The target is a bacterial DUF2249 domain-containing protein.

Target sequence: MNLLPQNAQEIEVVGATVPFYKYEENGVTFIQFDSSKAGHPEPMINAMSGLQTIQGDEKLIMLNSKPPMGLFPKIENEFDFEHEEIKPGLTRVVFSKKGQNTTDTNFNDTTCGGGSCSN

Starting minibinder: NFFSKKVLKEYAEEFRRNMDSTSAKILLPFLLFLRPLGPEGELSESEKAWFRRQSKRLSRKAKRALIKFLEKNGFKDSKAYKFLKRIMGLN

Folding the sequences together gives this model.
């Protein structure tokens, strides 16, 4: 029971212990893996492998038997995540990189983030 | 921070150059697990069992490389380091 679109391509991910796939939907690139049948600690290892692979606005999809609650505190400073039980015993987690869409320069529609500016 | 993309890629390349491909593929998950655990972390029995199973597939060269990594990254007096040295036969 694969939850992959037909255009998904298998890719190599450094550190992975399960297959990873890459596909595009609606202009967004997804990298996806299924750890729902893997035992601890492999789901966490594969999530971390995927997270270090995604770039820019790419998103990581993790299929797992339950939400990886032990992972979230470790990565929440760098990544946003959402999870949903899509059917009994199968959780889909979507990760994205936090606010890294701009260069080190100031963001054009906000106040200075690290400069000497004041309002 | 939690992920060091640069460090992981450097070790992946070093392992690929300096050991068999099977060992290189096994060691990278070891590093990914051990880094966020840290030197103060303890291994559960299921984690120990996983490390034992994967370590059987490592070459002697790969075992030494992992131990050196742990020493270089502040794990030398950790419980994880002592465990891994023991199961790998490196005293």
């Amino acid at each position: 029971m694969n939850l992959l679109p037909q255009n998904a391509q298998e890719i190599e991910v450094v550190g992975a212990t399960v297959p990873f796939y890459k596909y595009e939907e609606n202009g967004v690139t997804f990298i996806q893996f299924d750890s729902s049948k893997a035992g601890h600690p492999e789901p966490m290892i594969n999530a971390m492998s995927g997270l270090q692979t995604i770039q820019g606005d790419e998103k990581l999809i993790m299929l797992n038997s339950k939400p990886p609650m032990g992972l979230f505190p470790k990565i929440e400073n760098e990544f946003d995540f959402e999870h949903e039980e899509i059917k009994p015993g199968l959780t889909r987690v979507v990760f994205s990189k936090k606010g890294q869409n701009t260069t080190d320069t100031n963001f054009n529609d906000t106040t200075c983030g690290g400069g000497s500016c004041s309002n | 921070n939690f992920f060091s993309k640069k460090v992981l890629k450097e070790y992946a390349e070093e392992f690929r150059r300096n050991m068999d491909s099977t060992s290189a593929k096994i060691l990278l998950p070891f590093l990914l697990f051990l880094r966020p655990l840290g030197p103060e972390g303890e291994l559960s029995e299921s984690e120990k069992a996983w490390f034992r199973r994967q370590s059987k597939r490592l070459s002697r060269k790969a075992k030494r490389a992992l131990i050196k990594f742990l020493e270089k990254n502040g794990f030398k007096d950790s419980k994880a380091y002592k465990f891994l040295k023991r199961i790998m036969g490196l005293n």

Every structure and outcome here comes from a structural model, so the effects are plausible predictions that no experiment has checked.

## Design 1: positions 12 and 33

We mutate the binder from A to S at position 12 and F to L at 33. A12 grazes target V14, while F33, in helix 2, rests against target P41 and I45. The calculation disfavors the pair and cannot place the binder reliably. Leucine may cover that nonpolar patch less well, though either mutation could be responsible.

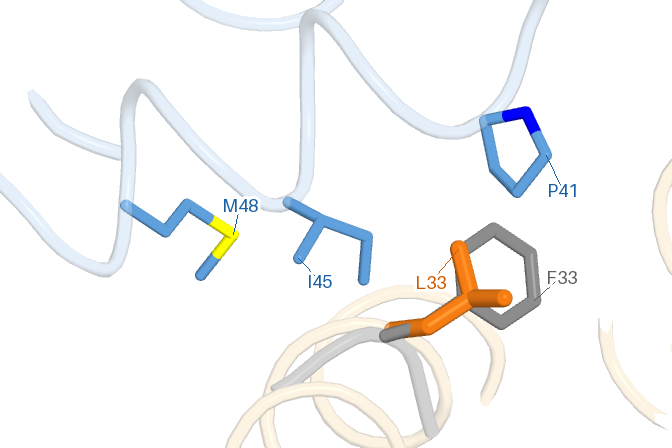
F to L at position 33 near target P41, I45 and M48, with the old side chain gray, the new one orange and target residues blue. Dashes in these pictures mark polar contacts in a single prediction; the text follows the consensus of the predictions, so the two can differ.

## Design 2: position 8

Next is L to N at position 8, where the helix 1 leucine touches target V14 and Q52. This is predicted to weaken binding. The pose becomes uncertain, perhaps because polar asparagine is a poor partner for valine.

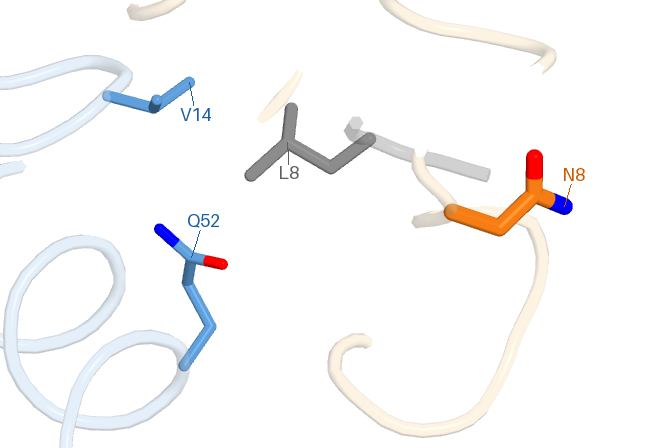
L to N at position 8, overlaid on the earlier pose, with target V14 and Q52.

## Design 3: position 5

We change K to G at position 5, a helix 1 lysine lying against target Q52. The result is a predicted gain, and this design becomes the incumbent. Glycine only brushes Q52, so the contacts do not explain the improvement.

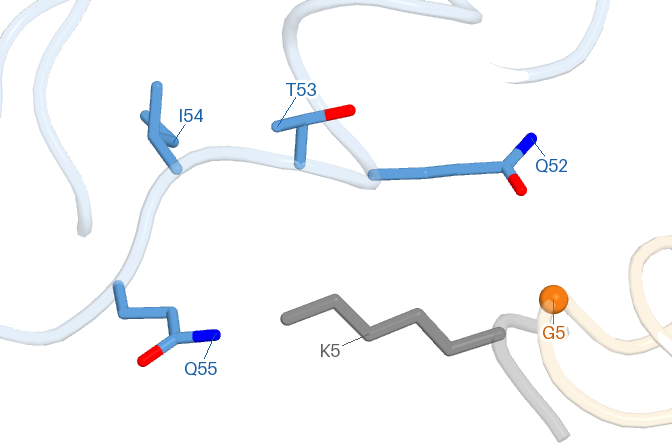
K to G at position 5, beside target Q52, T53, I54 and Q55.

## Design 4: positions 33 and 54

Here we have F to I at position 33 and Q to N at 54. F33 covers target P41 and I45; binder Q54 hardly reaches target E42. By the model, this design is less likely to bind. No dependable pose emerges. Both replacements of F33 accompany losses, suggesting its ring matters, though neither comes alone.

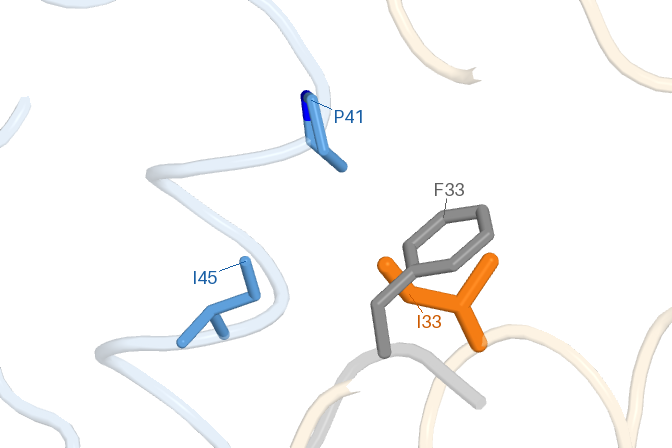
F to I at position 33, with target P41 and I45.

## Design 5: positions 12 and 47

We pair A to V at position 12 with E to Q at 47. A12 skims target V14, and E47, in helix 3, hydrogen-bonds to target H40. A large predicted loss follows, with the pose unresolved. Neutral glutamine may partner histidine less well than a carboxylate does, or valine may crowd position 12.

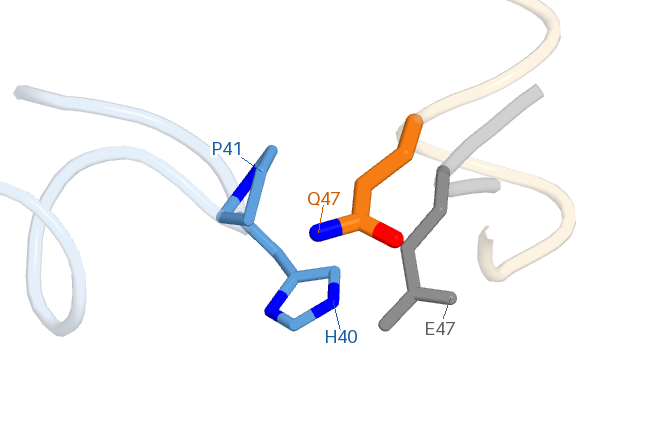
E to Q at position 47, overlaid on the earlier pose, with target H40 and P41.

## Design 6: positions 8 and 32

Now come L to K at position 8 and L to Y at 32. L8 touches target V14, and L32 nestles among target G15, I45 and S49. Binding is predicted to weaken. The binder shifts: K8 has no lasting contact, while Y32 meets target M48 and forms a backbone hydrogen bond with target K74. Tyrosine may be too bulky for the original niche, and lysine too polar for V14.

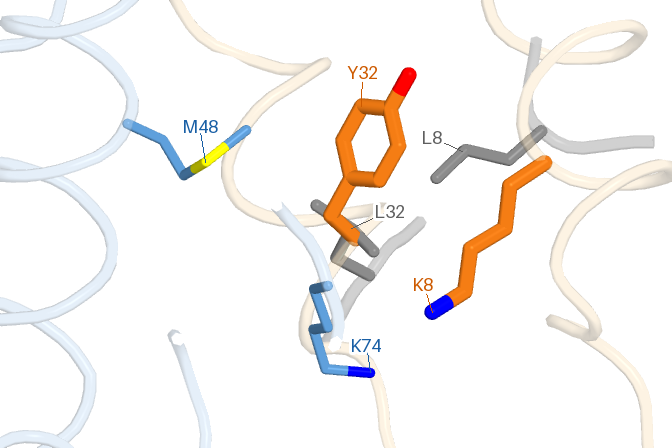
L to Y at 32 and L to K at 8, with the old binder overlaid on the new pose, near target M48 and K74.

## Design 7: positions 36 and 46

The mutations are P to L at position 36 and S to E at 46. P36 touches target M48, and S46 just reaches target H40. The calculation strongly favors this design, our new incumbent. L36 spans target M44, M48 and K74, with a backbone hydrogen bond to K74, while E46 settles against H40. Leucine plausibly buries more methionine surface, and unlike proline it has a backbone NH, but the credit cannot be divided.

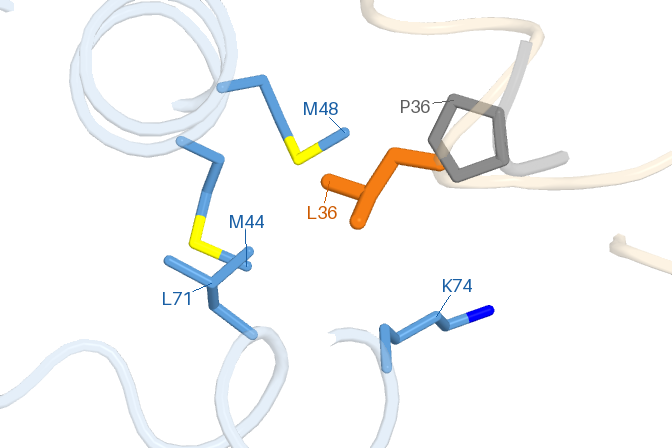
P to L at position 36, among target M44, M48, L71 and K74.

## Design 8: positions 29 and 46

We try P to Q at position 29 and E to M at 46. P29 lies against target G15, T17 and I45, and E46 against target H40. The design is predicted to bind more tightly and becomes the incumbent. Q29 keeps those neighbors and adds a hydrogen bond to the G15 backbone, a possible source of the gain. M46 stays on H40. Binder L36 reaches target L71, although binder W50 loses its hydrogen bond to target E42.

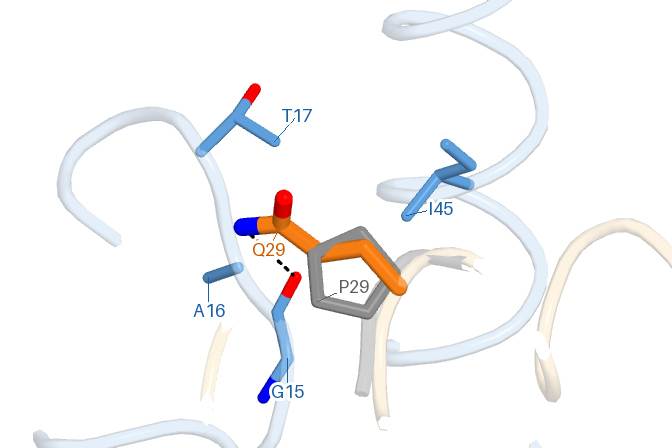
P to Q at position 29, with target G15, A16, T17 and I45.

## Design 9: position 50

Consider W to I at position 50, where the helix 3 tryptophan covers target P41 and I45. By the model, binding is far less likely. Isoleucine keeps only P41, and binder L32 and F33 also lose I45, which new polar contacts elsewhere do not offset. The broad ring probably holds this nonpolar cluster together.

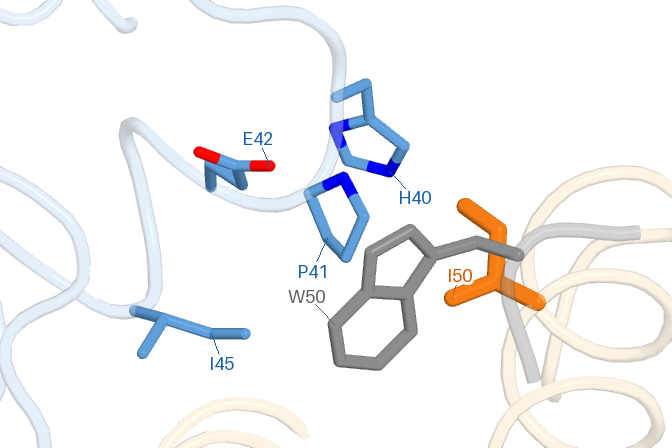
W to I at position 50, with target H40, P41, E42 and I45.

## Design 10: positions 8 and 29

We combine L to F at position 8 with Q to P at 29. L8 now only grazes target Q52, while Q29 hydrogen-bonds to target G15. This is a predicted loss. F8 reaches target V14, G15 and Q52, but proline cannot donate the hydrogen bond, which may outweigh the added contact.

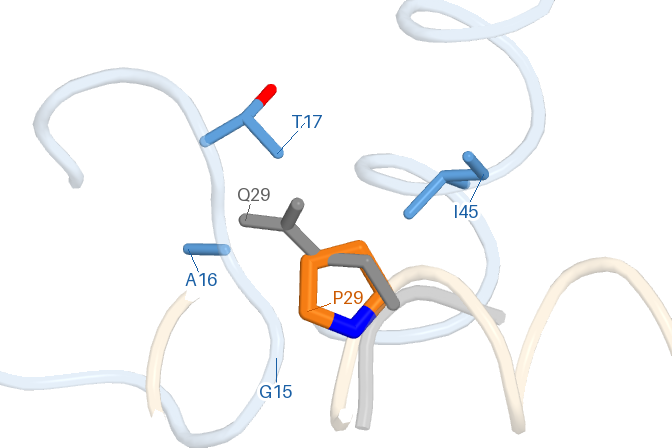
Q to P at position 29, with target G15, A16, T17 and I45.

## Design 11: position 2

The mutation is F to H at position 2, a loop residue with no persistent target contact in the incumbent. Predicted binding is essentially unchanged, and the incumbent stays. Histidine finds no stable partner either, which probably explains the tolerance.

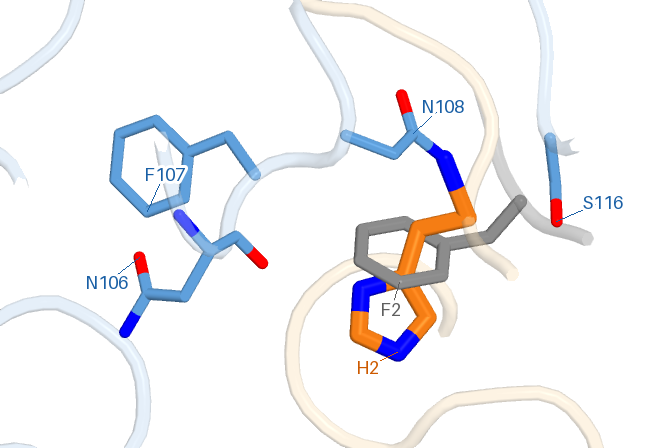
F to H at position 2, with the old binder overlaid on the new pose, near target N106, F107, N108 and S116.

## Design 12: position 29

Now we make Q to P at position 29 alone, replacing the glutamine bonded to the backbone of target G15. The model predicts weaker binding. Proline still touches target G15, T17 and I45 but lacks the hydrogen bond. This isolates the benefit of glutamine and points to its amide as the reason.

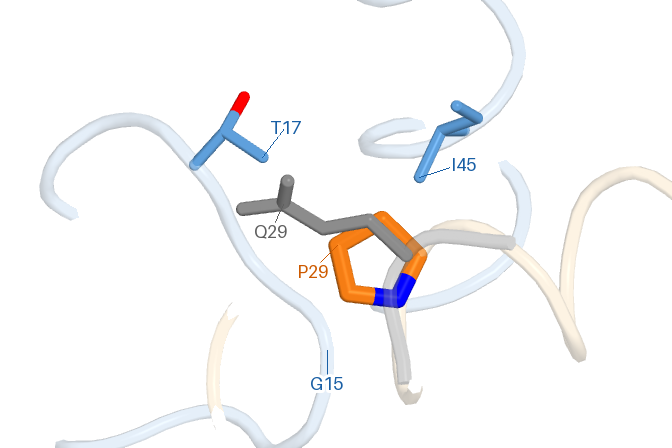
Q to P at position 29, with the old binder overlaid on the new pose, near target G15, T17 and I45.

## Design 13: position 8

We take L to F at position 8 by itself, where leucine brushes target Q52. The calculation has no clear preference, so we keep the incumbent. F8 contacts target V14 and Q52, but binder L28 loses V14, perhaps an even trade. Design 10's loss therefore likely comes from proline.

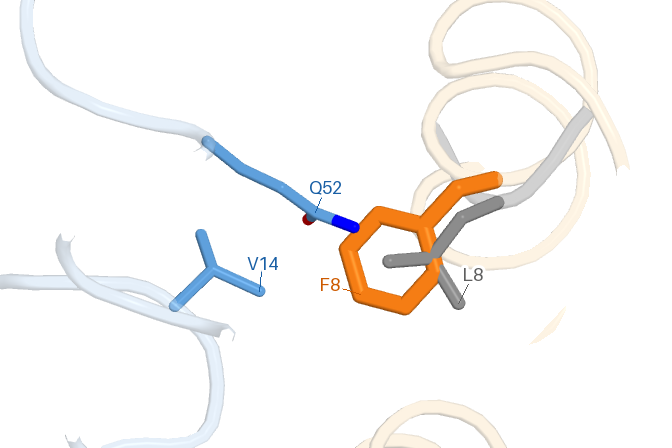
L to F at position 8, with the old binder overlaid on the new pose, near target V14 and Q52.

## Design 14: positions 2 and 46

We make F to H at position 2 and M to E at 46. F2 has no regular partner, and M46 leans on target H40. Predicted binding holds level, and the incumbent remains. H2 stays free and E46 still meets H40, so either side chain seems adequate at 46, suggesting that Q29 drives design 8's gain.

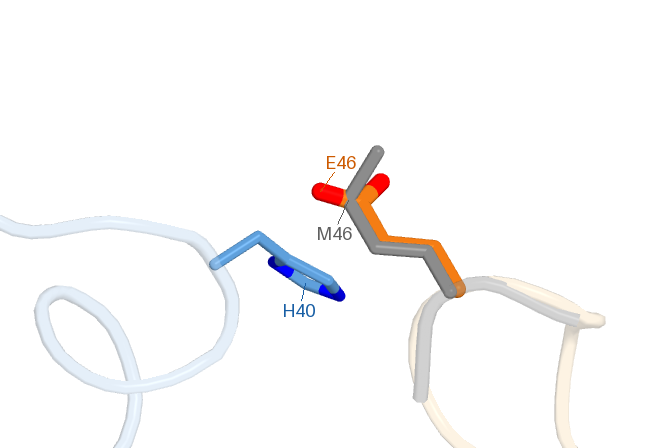
M to E at position 46, beside target H40.

## Design 15: positions 36 and 47

Here we change L to Q at position 36 and E to K at 47. L36 sits among target M44, M48, L71 and K74; E47 hydrogen-bonds to target H40. The calculation heavily disfavors the combination and yields no trustworthy pose. A polar amide in a greasy pocket and a reversed charge beside histidine are both plausible causes.

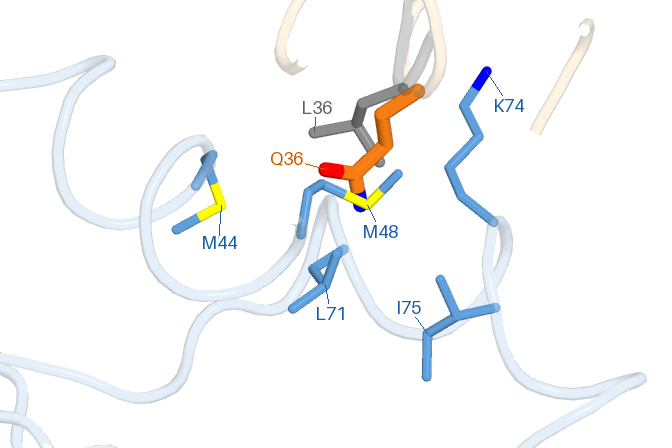
L to Q at position 36, overlaid on the earlier pose, with target M44, M48, L71, K74 and I75.

## Design 16: positions 35 and 50

The mutations are R to F at position 35 and W to R at 50. R35 lies along target M48, and W50 over target P41 and I45. Binding is predicted to be much weaker. F35 makes no steady contact. R50 keeps P41 and forms a salt bridge with target E42, but both it and binder L32 lose I45. As with isoleucine, uncovering I45 may be the cost, though position 35 could contribute.

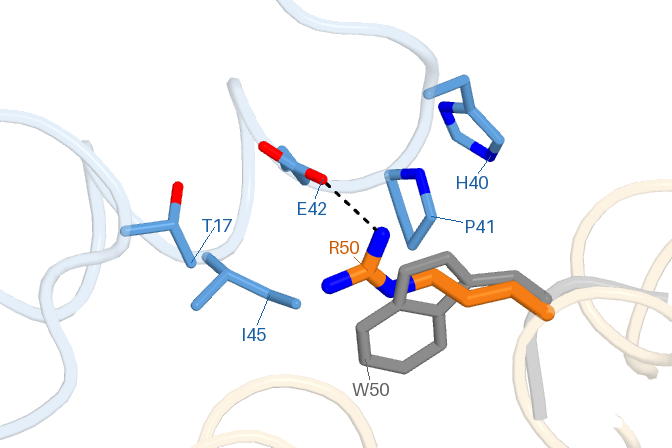
W to R at position 50, with target T17, H40, P41, E42 and I45.

## What the target asks of a binder

The best is design 8, which carries G5, Q29, L36 and M46. It has a confidently modelled interface and is predicted to bind far more tightly than the start.

Final sequence: NFFSGKVLKEYAEEFRRNMDSTSAKILLQFLLFLRLLGPEGELSEMEKAWFRRQSKRLSRKAKRALIKFLEKNGFKDSKAYKFLKRIMGLN

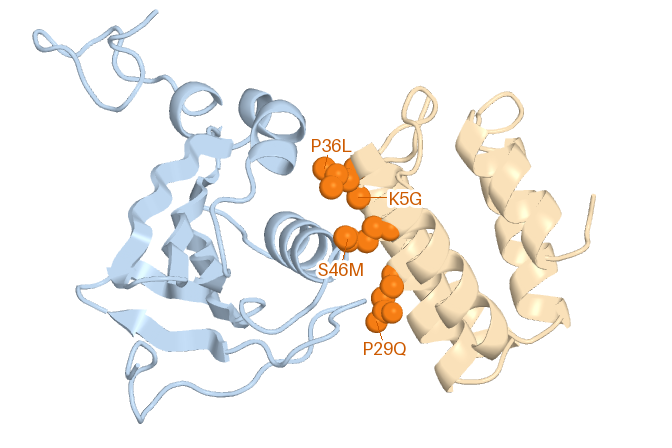
The final complex, with the target pale blue, the binder pale orange and side chains that differ from the start as orange spheres.

The predictions favor nonpolar coverage of target P41, M44, I45 and M48 by binder helices 2 and 3. That means a large aromatic at binder position 50 and, on evidence from paired mutations, phenylalanine at 33 and leucines at 32 and 36. At the edges, they favor glutamine at 29, bonding to the backbone of target G15, and probably glutamate at 47, bonding to target H40.

Glycine is preferred to lysine at binder position 5, for unclear reasons. Position 8 accepts leucine or phenylalanine, 46 methionine or glutamate, and 2 phenylalanine or histidine. The calculations argue against proline at 29, polar residues at 8 and probably 36, and giving up coverage of target I45, even in exchange for a salt bridge.